# Minibinder design against a Lachnoclostridium NADH dehydrogenase subunit

The binder covers a helix, a neighboring strand and nearby loops on the NADH dehydrogenase (ubiquinone) 24 kDa subunit from Lachnoclostridium, a hydrophobic surface bordered by polar and acidic residues. All structures and binding effects described here are predicted rather than measured.

Target sequence: MLINICIGSACHLKGSYNVITEIQQLMEEDSYGSQIELKSVFCLGHCQSGVSVQIDDEPTIYSVTKESVKDFYYNTVIPKLKGEL

Starting binder, 65 residues: SEEEAERIAEEIIRLTEDEDIKEFARFLVSLYKRAKLSNIKRFAFDSLKLLLEHAKKEAEAAANQ

Predicted starting complex, target first:
């Protein structure tokens, strides 16, 4: 599974630090973490309130913050990885 | 390697005037060093390479003007 994380212009790099750090910690604590590939991208679309994230080539663009990243991980990423979504 | 990641970050910092890009380059080196999973180390390294290419393009554009 590939997770594309926007690091570009209007998404503010400082917001992406918190999201990247939280994802790293969750992946290292979780048994599925080694099955996830992360990639930085400069643009996924217009600025959102959080960090723009895309899973694989799917059209949905998620807006993720440090407050929502754990929920995103366990409620979206992991279920998709397991084939439950 | 750590040495390659540090060298890439140093070049990014030399090429760019954007303080946010410099800070992100330093963050990526730190992430590379502290990460326990090889997929996360690869992410940090590949992101440094992406930033370096970005910094080079910006520097080339400025030099042509």
């Amino acid at each position: 599974m590939l997770i594309n994380i926007c690091i570009g212009s209007a998404c503010h790099l400082k917001g992406s630090y918190n999201v990247i750090t939280e994802i790293q910690q969750l992946m290292e604590e979780d048994s599925y973490g080694s099955q996830i590939e992360l990639k930085s991208v400069f643009c996924l679309g217009h600025c959102q309130s959080g960090v723009s994230v895309q899973i694989d080539d799917e059209p949905t663009i998620y807006s993720v913050t440090k407050e929502s990243v754990k929920d995103f991980y366990y409620n979206t990423v992991i279920p998709k990885l397991k084939g439950e979504l | 390697s750590e040495e390659e990641a540090e060298r890439i970050a140093e070049e990014i910092i030399r090429l760019t005037e954007d303080e946010d890009i410099k800070e992100f380059a330093r963050f990526l080196v730190s992430l590379y060093k502290r990460a326990k999973l090889s997929n996360i180390k690869r992410f940090a390294f590949d992101s440094l390479k992406l930033l370096l290419e970005h910094a080079k393009k910006e520097a080339e554009a400025a030099a042509n003007q």

Binder helix 2 lies against target L13, Y17, I20 and Q24. The following loop meets target M27 and E28, and helix 3 runs along target E37 to F42. Each mutant is built on and compared with the template, the best design so far. All substitutions are in the binder.

Mutant 1. F24M replaces a ring touching target I7, L13, Y17 and I20, and F43Y alters one resting on target I20, L38, K39 and S40. The pair outperforms the start in silico and becomes the template. M24 keeps its predecessor's partners except I20, while Y43 leaves I20 and hydrogen-bonds to target S40. That bond may help, though the two effects cannot be separated.

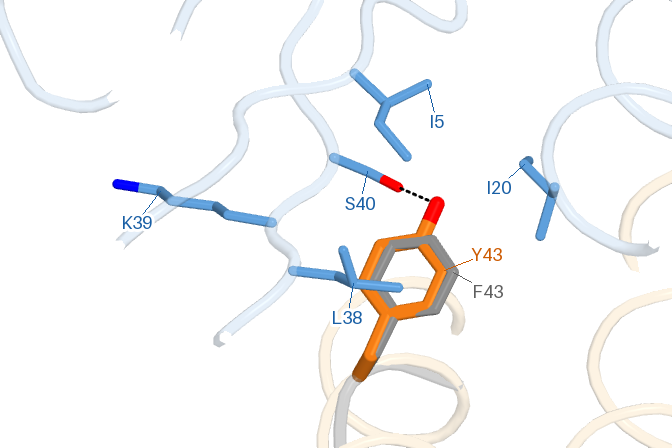
F43Y beside target I20, L38, K39 and S40, with the old side chain gray, the new one orange and target residues blue. These views use one predicted model apiece and draw its polar contacts as dashes; the text counts only contacts that most of the models share.

Mutant 2. L28F enlarges a helix 2 residue that has no consistent target contact. The result is superior by the score and is carried forward. F28 reaches target I7 and I20, and binder E23 regains a contact with target Y17. The larger ring probably fills hydrophobic space that leucine leaves open.

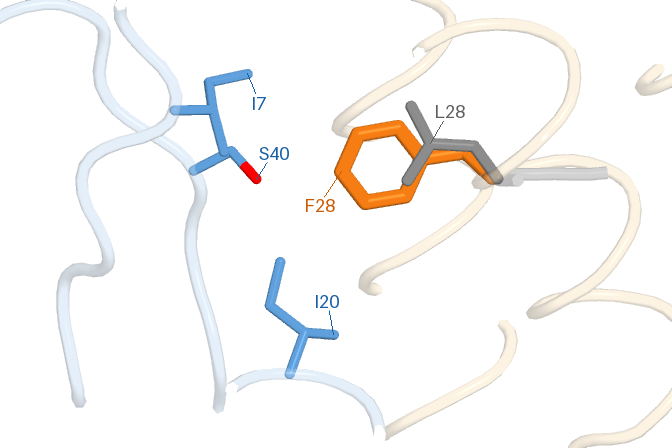
L28F with target I7, I20 and S40.

Mutant 3. M24I and I40L alter residues lying against target I7, L13 and Y17, and Q24, M27 and E28, respectively. R42K changes the salt-bridge partner of target E37, and Y43F removes the hydroxyl bonded to target S40. This mutant underperforms in silico and is dropped. L40 keeps the same neighbors, but I24 loses I7 and L13, K42 only grazes E37, and F43 cannot bond to S40. Any of these losses could contribute.

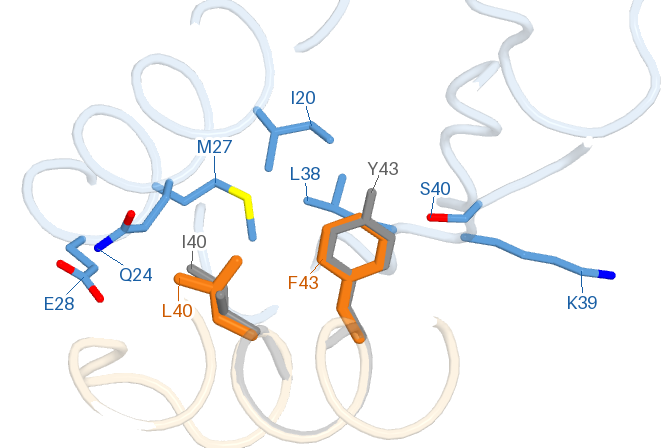
Y43F and I40L among target I20, Q24, M27, E28 and S40.

Mutant 4. M24W enlarges the residue on target I7, L13 and Y17. L31Q, A35K and R42H change residues that respectively touch target Q24, graze E28 and pair with E37. By the score the combination is inferior, so the template stands. W24 bonds to the I7 backbone, Q31 bonds to Q24 and K35 pairs with E28, yet the E37 salt bridge disappears and binder F28 loses target I7 and I20. Tryptophan may crowd F28 out.

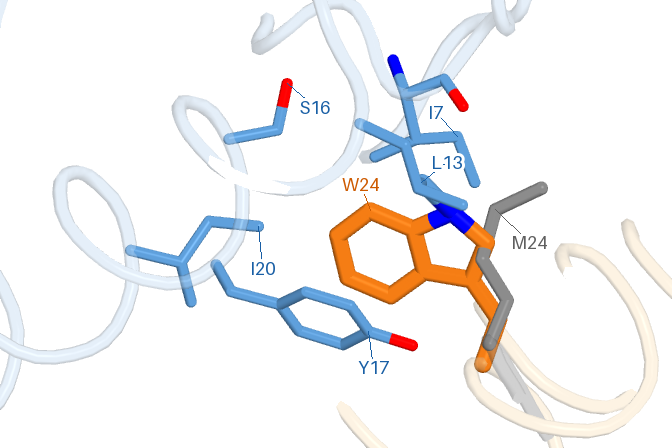
M24W against target I7, L13, S16, Y17 and I20.

Mutant 5. D20H and I21E change residues touching target L13 and, faintly, F42. L37F alters a contact with target M27 and E28, and S47V removes a hydroxyl bonded to target S40. The set underperforms in silico and is discarded. H20 stays on L13, E21 has no lasting contact, F37 trades M27 for target G33, and V47 cannot bond to S40. Binder F28 and L50 also lose contacts, so the cost may be spread out.

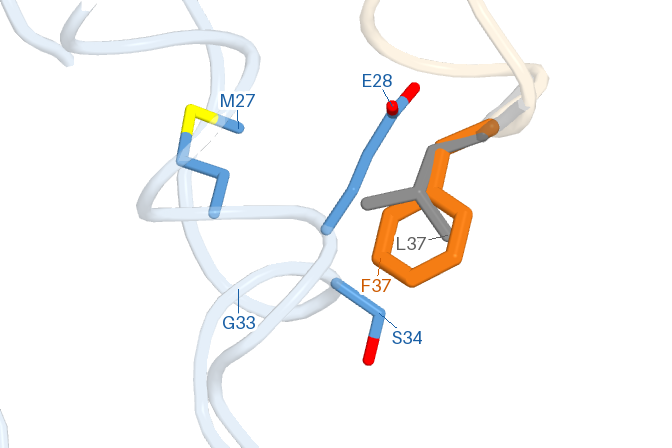
L37F near target M27, E28, G33 and S34.

Mutant 6. D20H, beside target L13, now comes with E10R, F45T and K56R, all at positions off the interface. The score is essentially unchanged, and the template stays. H20 touches L13 as aspartate does, and the others remain out of contact. This suggests that D20H is not the main liability in mutant 5.

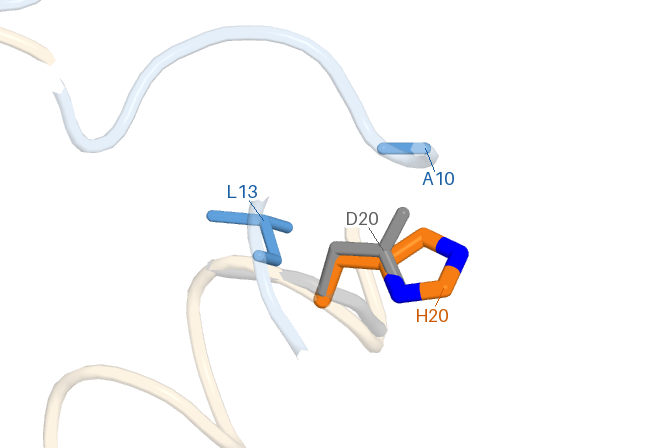
D20H beside target A10 and L13.

Mutant 7. S38A removes a hydroxyl at the start of helix 3, where serine has no regular target partner. It ties with the template in silico and is not kept. Alanine likewise stays clear of the target, which probably explains the tolerance.

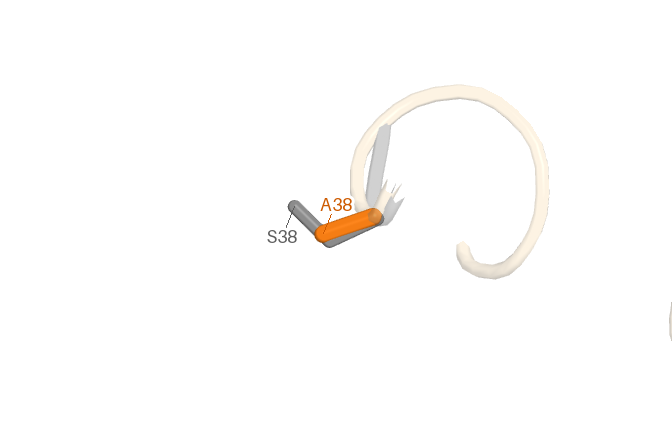
S38A, with no target residue near enough to be drawn.

Mutant 8. D20N neutralizes the residue on target L13, and L50M lengthens one on target S40 and F42. The score is comparable, and neither is adopted. N20 holds L13 while M50 additionally reaches target I7. Methionine's flexibility may offset the value of that extra contact.

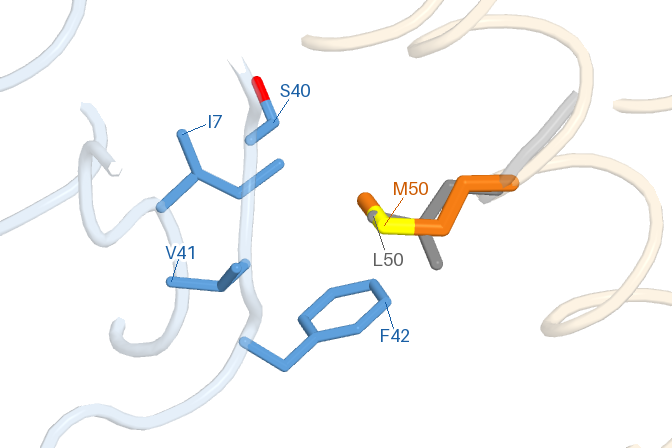
L50M with target I7, S40, V41 and F42.

Mutant 9. E23D shortens a side chain lying on target Y17, and S38A again changes a residue off the interface. In silico the mutant is level with the template, which is retained. D23 only brushes Y17, suggesting that glutamate's packing there contributes little.

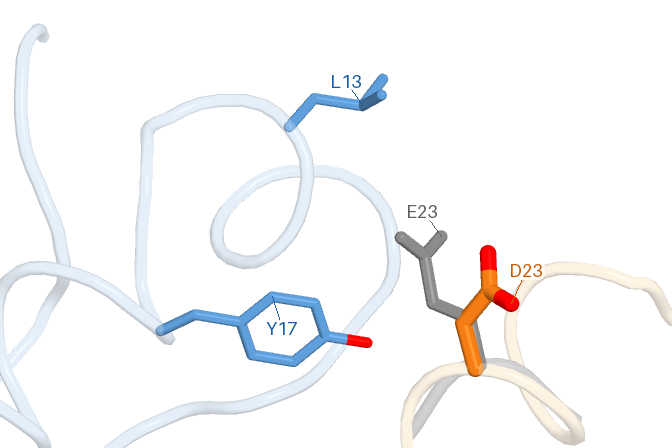
E23D near target L13 and Y17.

Mutant 10. I40Q puts an amide where isoleucine sits against target Q24, M27 and E28. This single substitution is inferior by the score and is rejected. Q40 hydrogen-bonds to Q24 and E28 but leaves M27, and binder L31, R34 and K36 each lose an interaction. The new bonds apparently fail to repay the lost hydrophobic packing and the cost of stripping water from an amide.

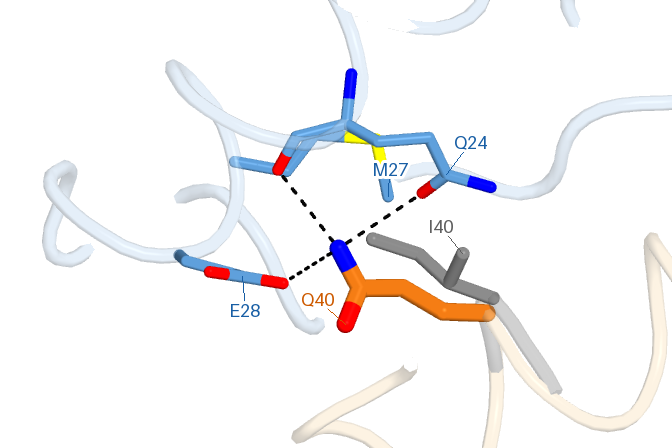
I40Q against target Q24, M27 and E28.

Mutant 11. F27Y adds a hydroxyl to the ring on target Y17 and I20, while Y43R replaces the ring now spanning target I20, L38, K39 and S40. The pair underperforms by a wide margin in silico and is dropped. Y27 keeps its packing and bonds to target T21. R43 forms a salt bridge with target E37 but abandons I20, K39 and S40, making it the likelier cause, although it is not tested alone.

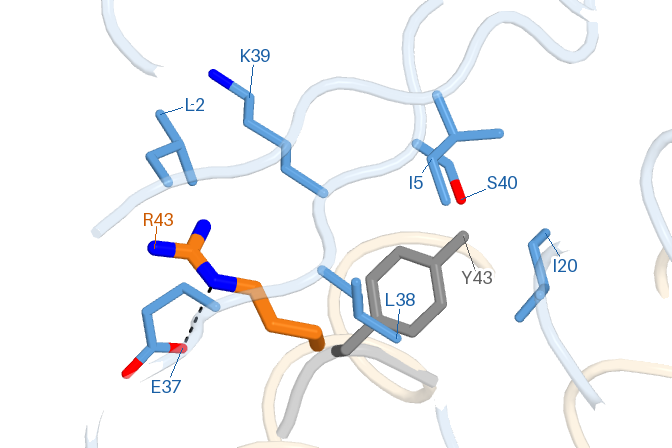
Y43R among target I20, E37, L38, K39 and S40.

Mutant 12. K36R changes the loop residue on target E28, and H54V changes a helix 3 residue on target F42. The score shows no clear difference, leaving the template in place. R36 adds a salt bridge to E28 and V54 still touches F42, but binder L51 loses F42. The effects may cancel, or each may be small.

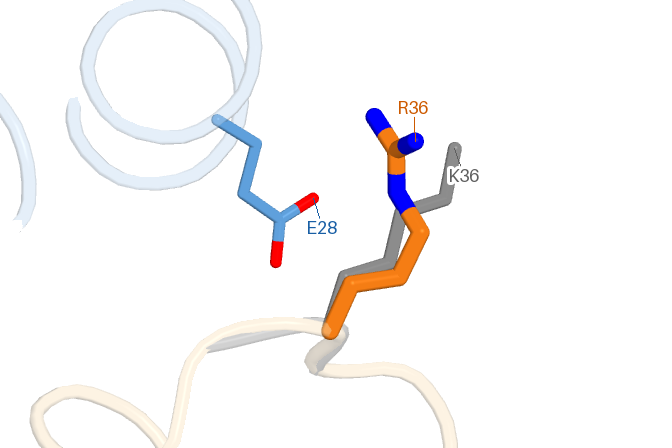
K36R beside target E28.

Mutant 13. F27N and F28I remove the helix 2 rings that share target I20 and touch target Y17 and I7, respectively. Inferior by the score, this mutant is set aside. N27 still meets Y17 and I28 merely skims it, while neither reaches I20. The smaller side chains probably leave this hydrophobic patch poorly covered.

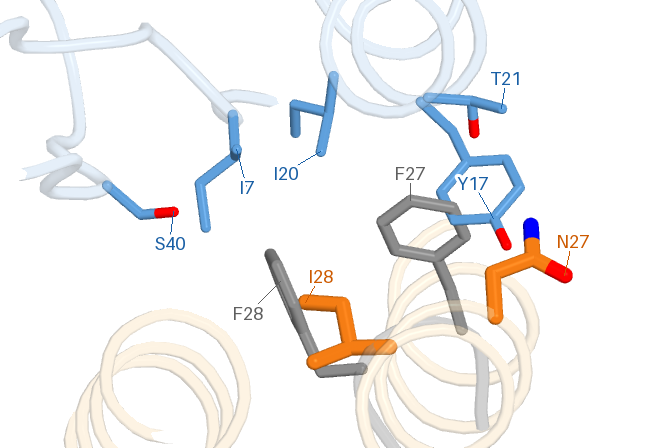
F27N and F28I with target I7, Y17, I20 and T21.

Mutant 14. F28Y alters the ring on target I7 and I20, and N39V removes an amide bonded to the backbone of target G33 and I36. S47Y and L50V change neighbors of target S40, with L50 also touching F42. The mutant is far inferior by the score and is discarded. Its placement on the target is too uncertain to assign contacts. Lost backbone bonds or crowding by tyrosine are possible causes only.

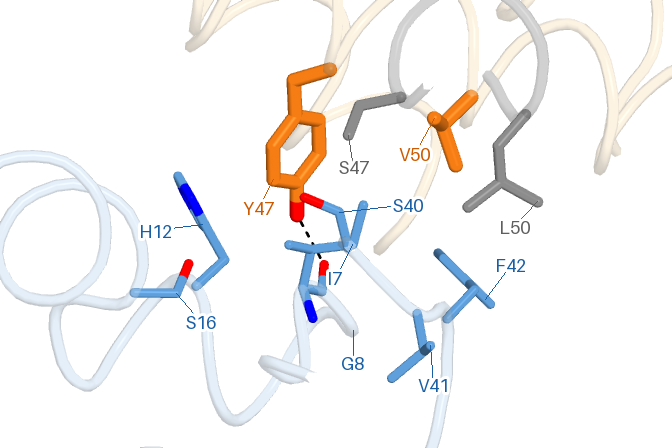
L50V and S47Y with target I7, S40, V41 and F42.

Mutant 15. E23D and H54K change residues on target Y17 and F42, respectively, while T16S and K56R alter positions without lasting target contact. Together they outperform the template in silico and replace it. D23 makes a backbone hydrogen bond with Y17, K54 lies against F42, and S16 and R56 stay off the interface. E23D and K56R each appear in earlier neutral mutants, and the contacts do not clearly explain the gain.

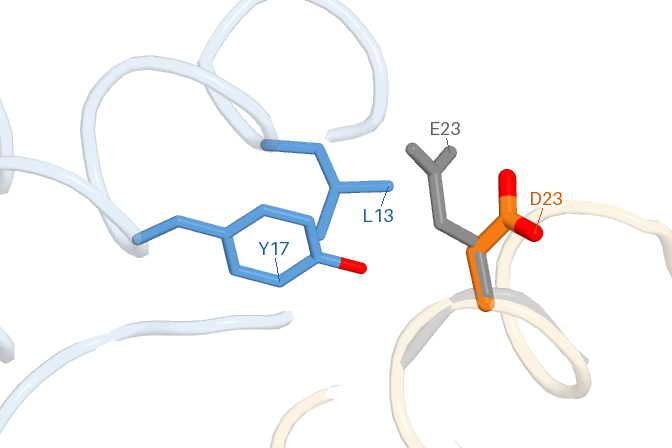
E23D beside target L13 and Y17.

Mutant 16. S16T, M24F, Y43F and K54H restore starting residues. S16 lies off the interface, M24 touches target I7, L13 and Y17, Y43 bonds to target S40, and K54 meets target F42. The reversion underperforms in silico and is not kept. H54 holds F42 and F24 adds target S16, but F43 lacks the S40 bond and binder F28 loses target I7. As in mutant 4, a ring at position 24 may compete with F28.

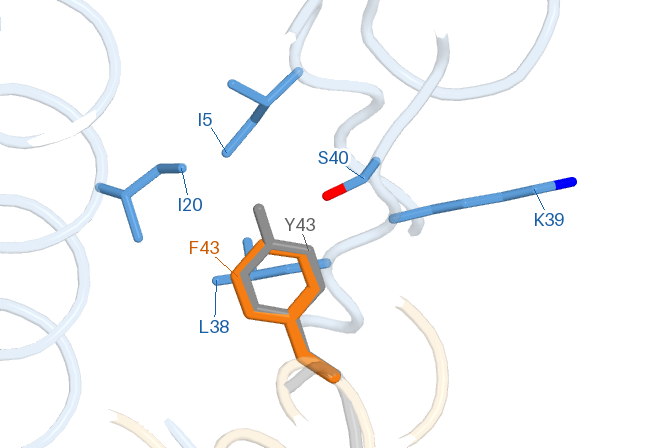
Y43F among target I20, L38, K39 and S40.

The best design is mutant 15, far superior to the start by the score and with a confidently predicted interface. It carries T16S, E23D, F24M, L28F, F43Y, H54K and K56R.

Final sequence: SEEEAERIAEEIIRLSEDEDIKDMARFFVSLYKRAKLSNIKRYAFDSLKLLLEKARKEAEAAANQ

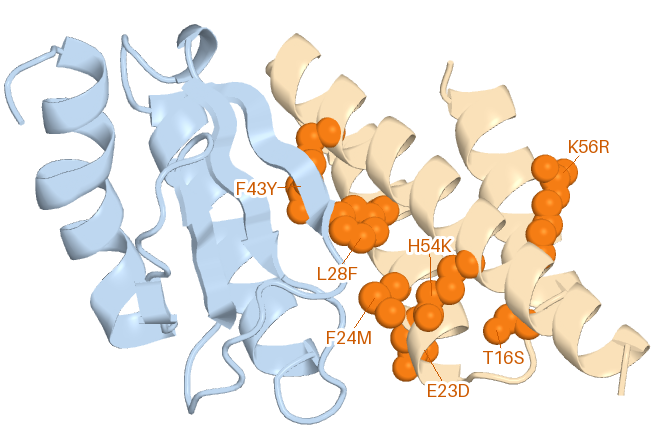
The final complex, with the target pale blue, the binder pale orange and side chains that differ from the start as orange spheres.

The predictions favor close hydrophobic coverage of target I7, L13, Y17 and I20 by binder M24, F27 and F28. Phenylalanine at 28 is the one benefit shown in isolation, and flexible methionine appears to suit position 24 beside it. On helix 3, they favor a nonpolar residue at 40 against target M27, and tyrosine at 43 to cover the strand and bond to target S40. Binder N39, R42 and S47 supply polar links and L37 and L50 add packing, though all are varied only in combination. Binder positions 10, 20, 38 and 45 appear tolerant.

The computed results argue against glutamine at 40 and, less directly, against rings or isoleucine at 24, smaller residues at 27 and 28, and arginine at 43. On this surface, extra hydrogen bonds and salt bridges are generally not predicted to strengthen binding when they displace central hydrophobic packing.